Substitutions in a minibinder against a DUF5082 domain-containing protein

Target, the DUF5082 domain-containing protein of Peribacillus deserti: MMTNEKILELYNEFNDLKELETAQSSYISELRAEQAHIKSVMELSYSWRSGKGYEAFSEELEQYFQDFSTKIDSLQSLVGDIQNAIKDLETRIQRAMQELMNNVST

Starting minibinder, 83 residues: DDDDDDEEDDDEIFRRVFRRAGIRPAKARSLFFRYRNRLQILRFLEVFLEVTDDPEKRKQGKELLKEDEEVIEKYRKELALFR

The site is a long, mostly helical surface. Target Asp16 and Leu20 lie toward one end, Glu30, Glu34 and His37 form a polar middle, and Leu44, Trp48, Phe57, Leu61 and Tyr64 make a hydrophobic patch toward the other end. The binder lays its first helix along this surface, with support from its second. All structures here, and every gain, loss or lack of effect, are estimated by computation rather than measured. Each mutant is compared with the parent, the best design up to that point.

1. Gln40Leu and Phe48Tyr alter the first helix, where Gln40 rests against target Tyr64 and Phe48 against target Leu44 and Phe57. Predicted affinity is lower, and the starting design remains the parent. The mutant cannot be placed reliably on the target. A hydroxyl at position 48 may suit the hydrophobic patch poorly, but the two substitutions cannot be judged separately.

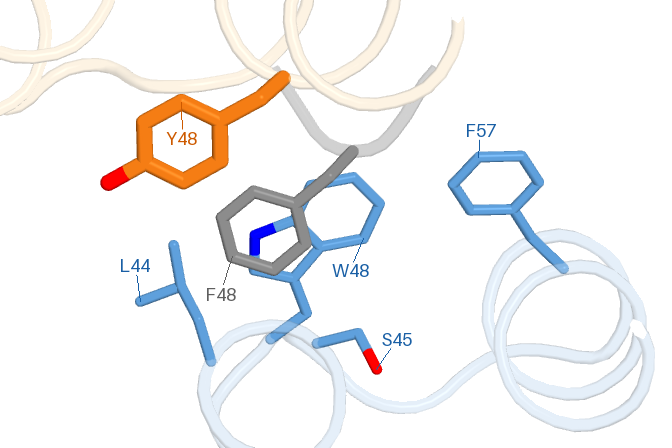
Phe48Tyr, with the old side chain in gray, the new one in orange, and target Leu44, Ser45, Trp48 and Phe57 in blue. Dashes in these pictures mark polar contacts in a single prediction; a bond that most other predictions lack is treated as absent in the text.

2. Glu8Ser replaces a residue that grazes target Lys6 and Glu9, and Gln40Arg replaces the neighbor of target Tyr64. Predicted affinity is essentially unchanged, and neither is kept. Ser8 makes no lasting contact, while Arg40 still lies against target Tyr64, suggesting that another long polar side chain can serve there.

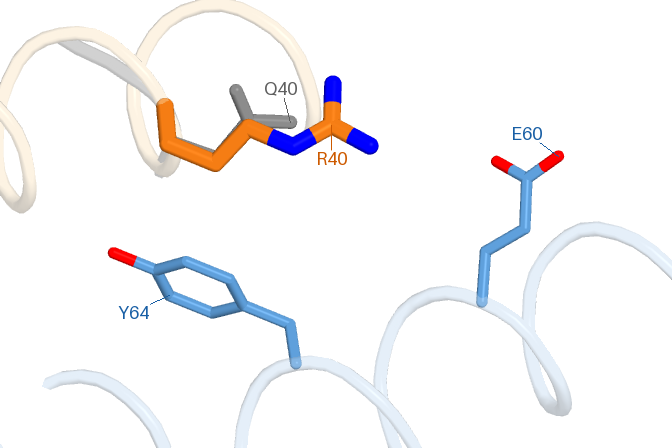
Gln40Arg beside target Glu60 and Tyr64.

3. Ile41Asp and Val51Glu add two carboxylates to the first helix. Ile41 packs against target His37 and Ile38, whereas Val51 has no regular partner. The mutant is predicted to bind worse and is set aside. No dependable complex emerges; one plausible cause is the cost of burying a short, charged side chain at position 41.

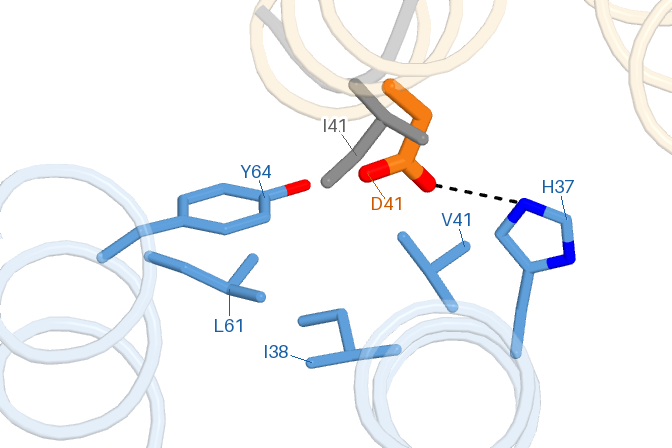
Ile41Asp with target His37, Ile38, Val41, Leu61 and Tyr64.

4. Glu12Met and Arg19Tyr fall early in the first helix. Glu12 has no stable contact, and Arg19 forms a salt bridge with target Asp16. Predicted affinity is much higher, and this mutant becomes the parent. Tyr19 lies across target Glu13, Asp16, Leu17 and Leu20 and hydrogen-bonds to Glu13, while Met12 reaches target Glu9. Binder Arg15 gains a salt bridge with target Glu13, although binder Ala26 and Lys27 leave target Tyr27. The broad packing of the ring probably outweighs the lost ion pair, though Met12 may share the credit.

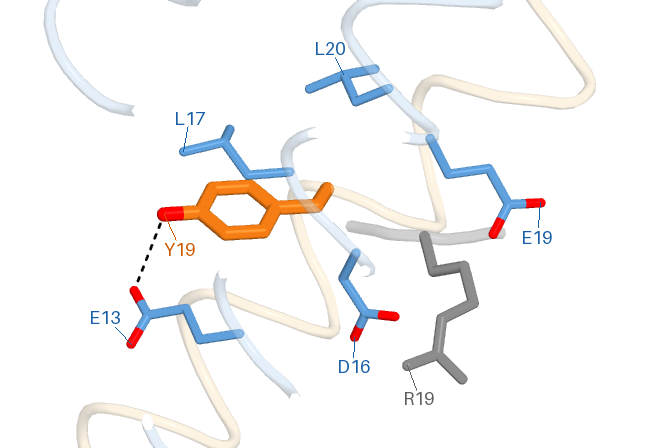
Arg19Tyr with target Glu13, Asp16, Leu17, Glu19 and Leu20.

5. Ile41Met is paired with Val51Asn. In the parent, Ile41 touches target His37, Ile38 and Tyr64, and Val51 still lacks a steady partner. The pair is expected to help greatly, and both are carried forward. Met41 keeps the isoleucine's contacts and adds target Val41, while Asn51 and binder Val47 meet target Trp48. A longer, flexible side chain may fill the space at position 41 better, and covering the tryptophan may also contribute.

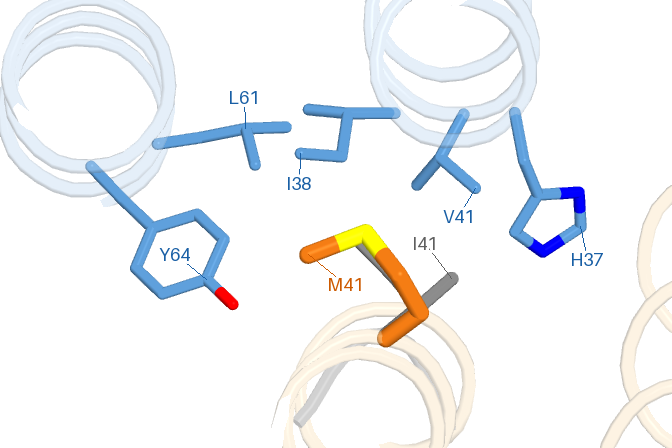
Ile41Met among target His37, Ile38, Val41, Leu61 and Tyr64.

6. Phe33Arg and Phe44Tyr change two aromatic residues: Phe33 contacts target Tyr27 and Lys71, and Phe44 contacts target Phe57, Glu60 and Leu61. The mutant is predicted to bind about as well as the parent, which is retained. Tyr44 has the same partners as before. Arg33 packs against target Leu31, Phe68 and Lys71, which perhaps offsets placing its positive charge near that lysine.

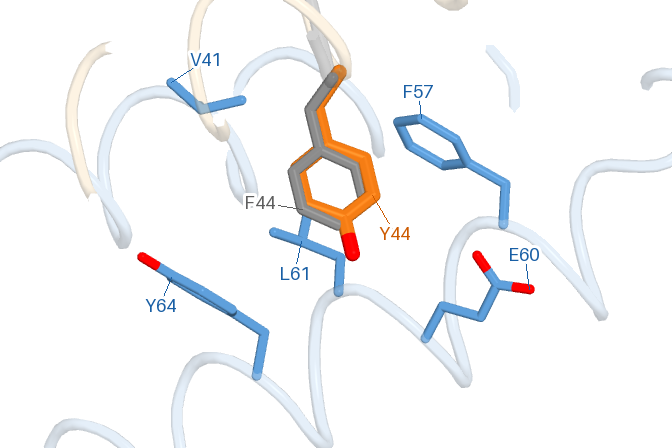
Phe44Tyr with target Val41, Phe57, Glu60, Leu61 and Tyr64.

7. Tyr19Leu replaces the ring spanning target Glu13, Asp16, Leu17 and Leu20, and Gly61Met adds a side chain where the second helix brushes target Leu44. Predicted affinity is much lower, so the parent stands. Leu19 reaches only target Asp16 and Leu17, and Met61 meets target Trp48. Reduced coverage at position 19 is a likely cause, although the added bulk at position 61 could also matter.

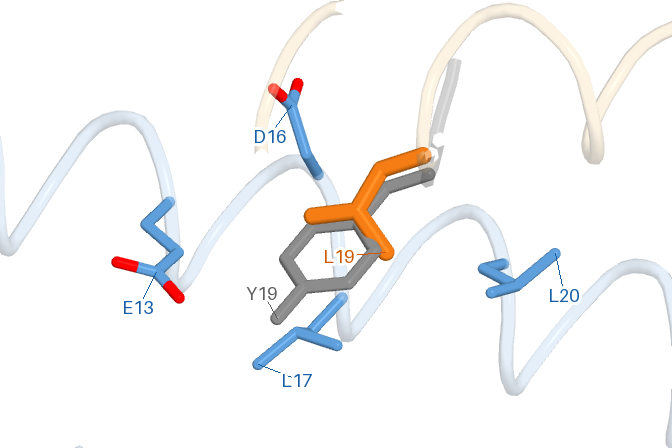
Tyr19Leu with target Glu13, Asp16, Leu17 and Leu20.

8. Asn37Asp and Arg38Lys face the middle of the site. Asn37 hydrogen-bonds to target Glu34 and Tyr64 and touches Ile38 and Phe68; Arg38 forms a salt bridge with target Glu34 and a hydrogen bond with His37. Together they are expected to hurt substantially, and both are dropped. The binder shifts. Asp37 keeps its bond to target Tyr64 and pairs with Lys71 but loses Glu34, while Lys38 holds target Glu34 and loses His37. Even these conservative changes appear to disturb a network that relies on amide and guanidinium donors.

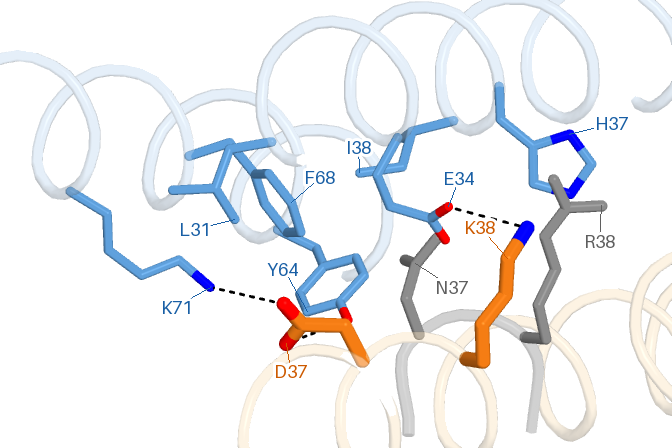
Asn37Asp and Arg38Lys with target Leu31, Glu34, His37, Ile38, Tyr64, Phe68 and Lys71.

9. Glu67Lys and Asp68Phe lie in the second helix, where Glu67 only skims target His37 and Asp68 hydrogen-bonds to it. The mutant is predicted to bind worse and is not kept. Lys67 has no persistent contact. Phe68 packs against target His37 and Val41, which lose their contacts with binder Met41 and Leu45, respectively. The ring seems to displace existing packing while giving up a hydrogen bond.

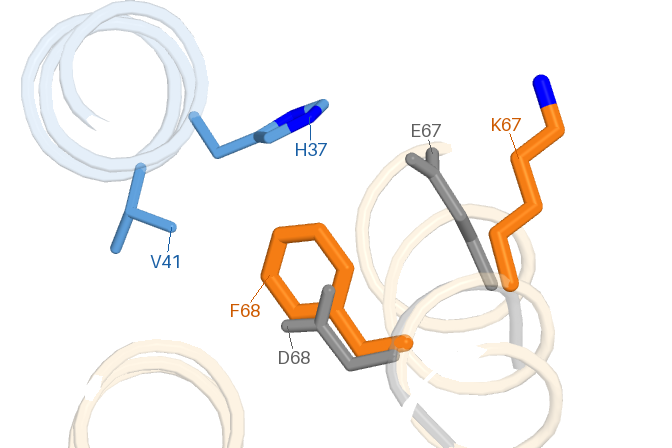
Asp68Phe and Glu67Lys with target His37 and Val41.

10. Asn37Glu, Gln40Arg and Phe48Arg introduce three charges. Asn37 bonds to target Glu34 and Tyr64, Gln40 leans on that tyrosine, and Phe48 now covers target Leu44, Ser45 and Trp48. Predicted affinity is far lower, and the parent is unchanged. No reliable binding geometry is found. Since Gln40Arg is tolerated in mutant 2, the likelier causes are an acid beside target Glu34 and a charge in the hydrophobic patch.

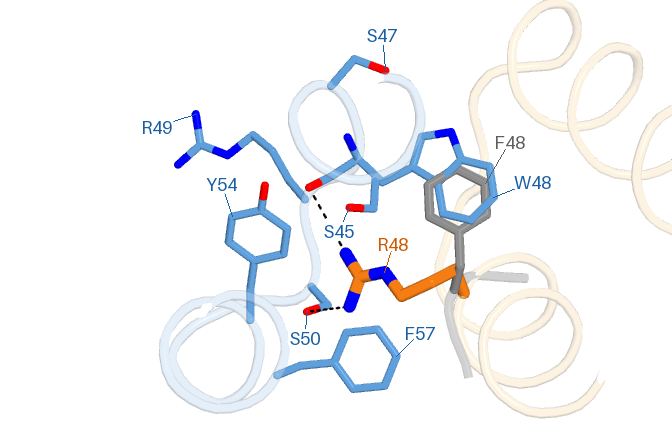
Phe48Arg with target Ser45, Ser47, Trp48, Arg49, Ser50, Tyr54 and Phe57.

11. Ile23Met, Ala26Leu and Met41Asn are combined. Ile23 touches target Glu19 and Leu20, Ala26 touches target Ala23, and Met41 sits among target His37, Ile38, Val41 and Tyr64. This mutant is predicted to bind much worse and is discarded. Met23 keeps the same partners and Leu26 meets target Leu20 and Gln24, but Asn41 retains only target His37. A short polar residue probably leaves this hydrophobic space underfilled, in keeping with mutant 3.

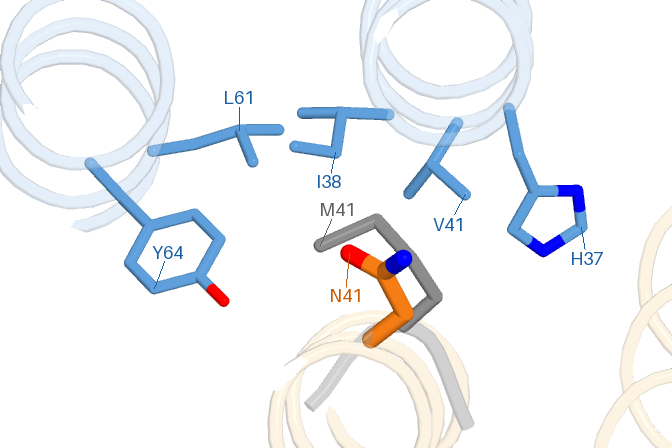
Met41Asn with target His37, Ile38, Val41, Leu61 and Tyr64.

12. Asp9Phe, Arg34Asp and Arg38Trp replace three charged residues. Asp9 sits near the like charge of target Glu9, while Arg34 and Arg38 form salt bridges with target Glu30 and Glu34, respectively. The combination is expected to hurt severely and is not adopted. The modelled complex is too uncertain to assign contacts, but removing both arginines and adding an acid plausibly spoils the charge match with the acidic middle.

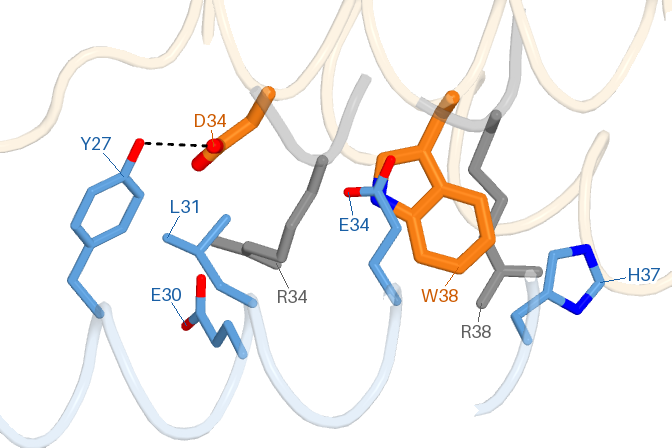
Arg34Asp and Arg38Trp with target Tyr27, Glu30, Leu31, Glu34 and His37.

13. Phe44Glu changes the ring on target Phe57, Glu60 and Leu61, and Lys57Leu changes a second-helix residue on target Leu44 and Ser47. Predicted affinity is much lower, and neither is retained. The binder repositions, with Leu57 against target Trp48. Glu44 touches target Phe57, Glu60 and Tyr64, bringing two carboxylates together. That repulsion and the missing ring may explain why this mutant fares worse than the one carrying Tyr44.

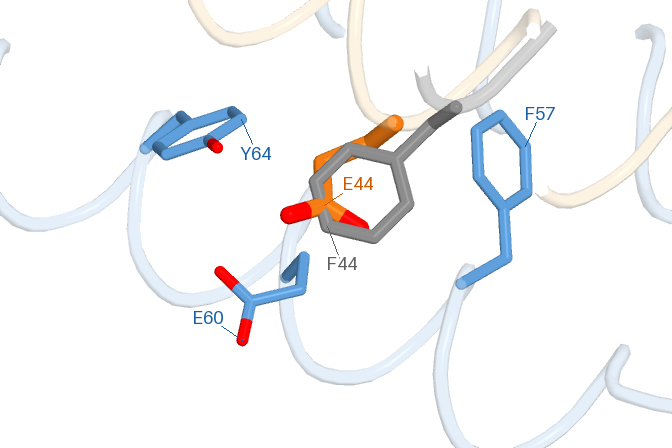
Phe44Glu with target Phe57, Glu60 and Tyr64, the parent superimposed on the mutant's pose.

14. Tyr19Phe, Phe44Gly and Asn51Tyr affect both ends of the interface. Tyr19 hydrogen-bonds to target Glu13 as well as packing nearby, Phe44 covers target Phe57, Glu60 and Leu61, and Asn51 meets target Trp48. The mutant is predicted to bind far worse, leaving the parent in place. It has no trustworthy placement on the target. Glycine is the leading suspect, as it removes a ring and tends to destabilize helices, but its effect is not isolated.

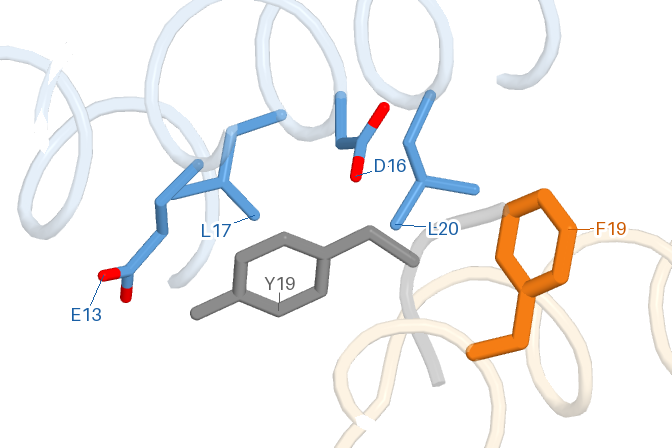
Tyr19Phe with target Glu13, Asp16, Leu17 and Leu20.

15. Arg38Glu reverses the charge that engages target Glu34 and His37, and Gln60Leu alters a second-helix contact with target Leu44. Predicted affinity is far lower, and the mutant is dropped. Leu60 still touches target Leu44, whereas Glu38 loses target His37 and presses against Glu34. Turning a salt bridge into a repulsion is the most likely cause.

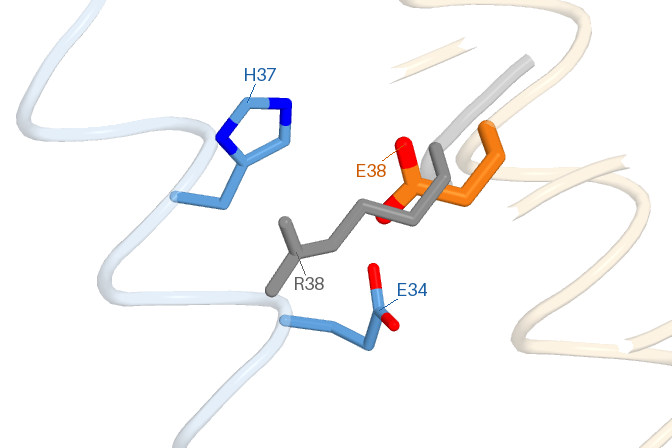
Arg38Glu beside target Glu34 and His37.

16. Met12Gly, Gly22Ala and Ala26Ile lie along the first helix. Met12 packs against target Glu9 and Leu10, Gly22 lightly contacts target Leu20 and Gln24, and Ala26 rests on target Ala23. The mutant is predicted to bind better, and all three are kept. Ile26 spans target Ala23 and Tyr27, and binder Ile23 also reaches target Ala23, while Gly12 and Ala22 make only marginal contact. Added packing and alanine's helix preference may outweigh the loss of the methionine contacts and of the hydrogen bond from binder Tyr19 to target Glu13.

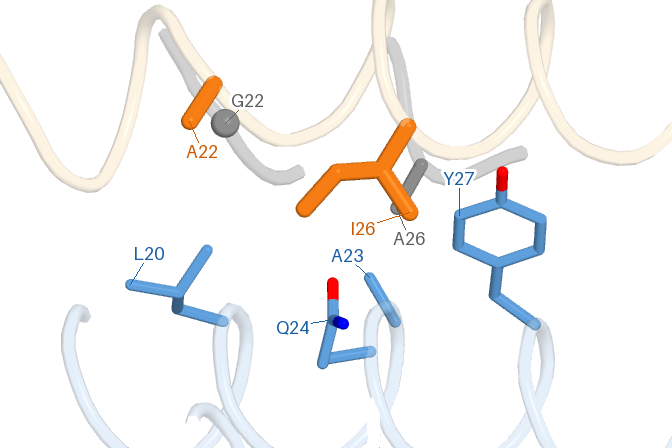
Ala26Ile and Gly22Ala with target Leu20, Ala23, Gln24 and Tyr27.

The best design overall is mutant 16: DDDDDDEEDDDGIFRRVFYRAAIRPIKARSLFFRYRNRLQMLRFLEVFLENTDDPEKRKQGKELLKEDEEVIEKYRKELALFR

Relative to the start, it carries Glu12Gly, Arg19Tyr, Gly22Ala, Ala26Ile, Ile41Met and Val51Asn. Its predicted affinity is much higher, and its interface is modelled with confidence.

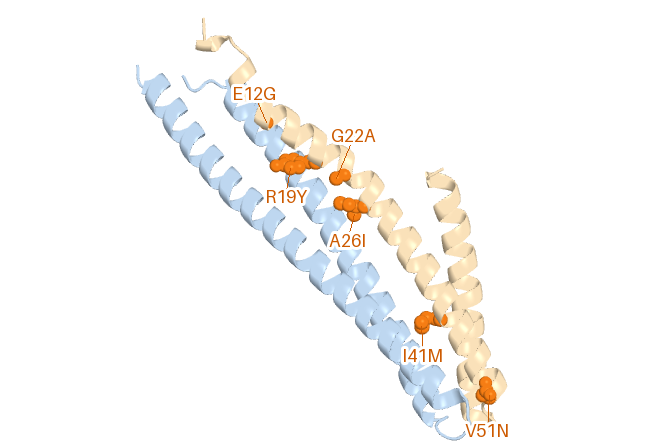
The final complex, with the target in pale blue, the binder in pale orange, and side chains that differ from the start as orange spheres.

For this target, the predictions favor a long helix with packing at both ends and a polar network between them, although the role of each position is inferred from combined substitutions. At one end, they favor tyrosine at binder position 19, apparently more for its ring than its hydrogen bond, and aliphatic residues at 23 and 26 over target Leu20, Ala23 and Tyr27. Binder arginines at 15, 16 and 20 complement target Glu13 and Asp16. In the middle, the preferred binder residues are Arg34, Asn37, Arg38 and Asp68, which engage target Glu30, Glu34, His37 and Tyr64. At the hydrophobic patch, the predictions favor methionine at binder position 41, an aromatic ring at 44, phenylalanine at 48 and asparagine at 51 beside target Trp48. Binder positions 33 and 40 appear to tolerate arginine. The predictions disfavor acids at 34, 37, 38 and 44, short polar residues at 41, a bulky ring at 68, and loss of the rings at 19, 44 or 48.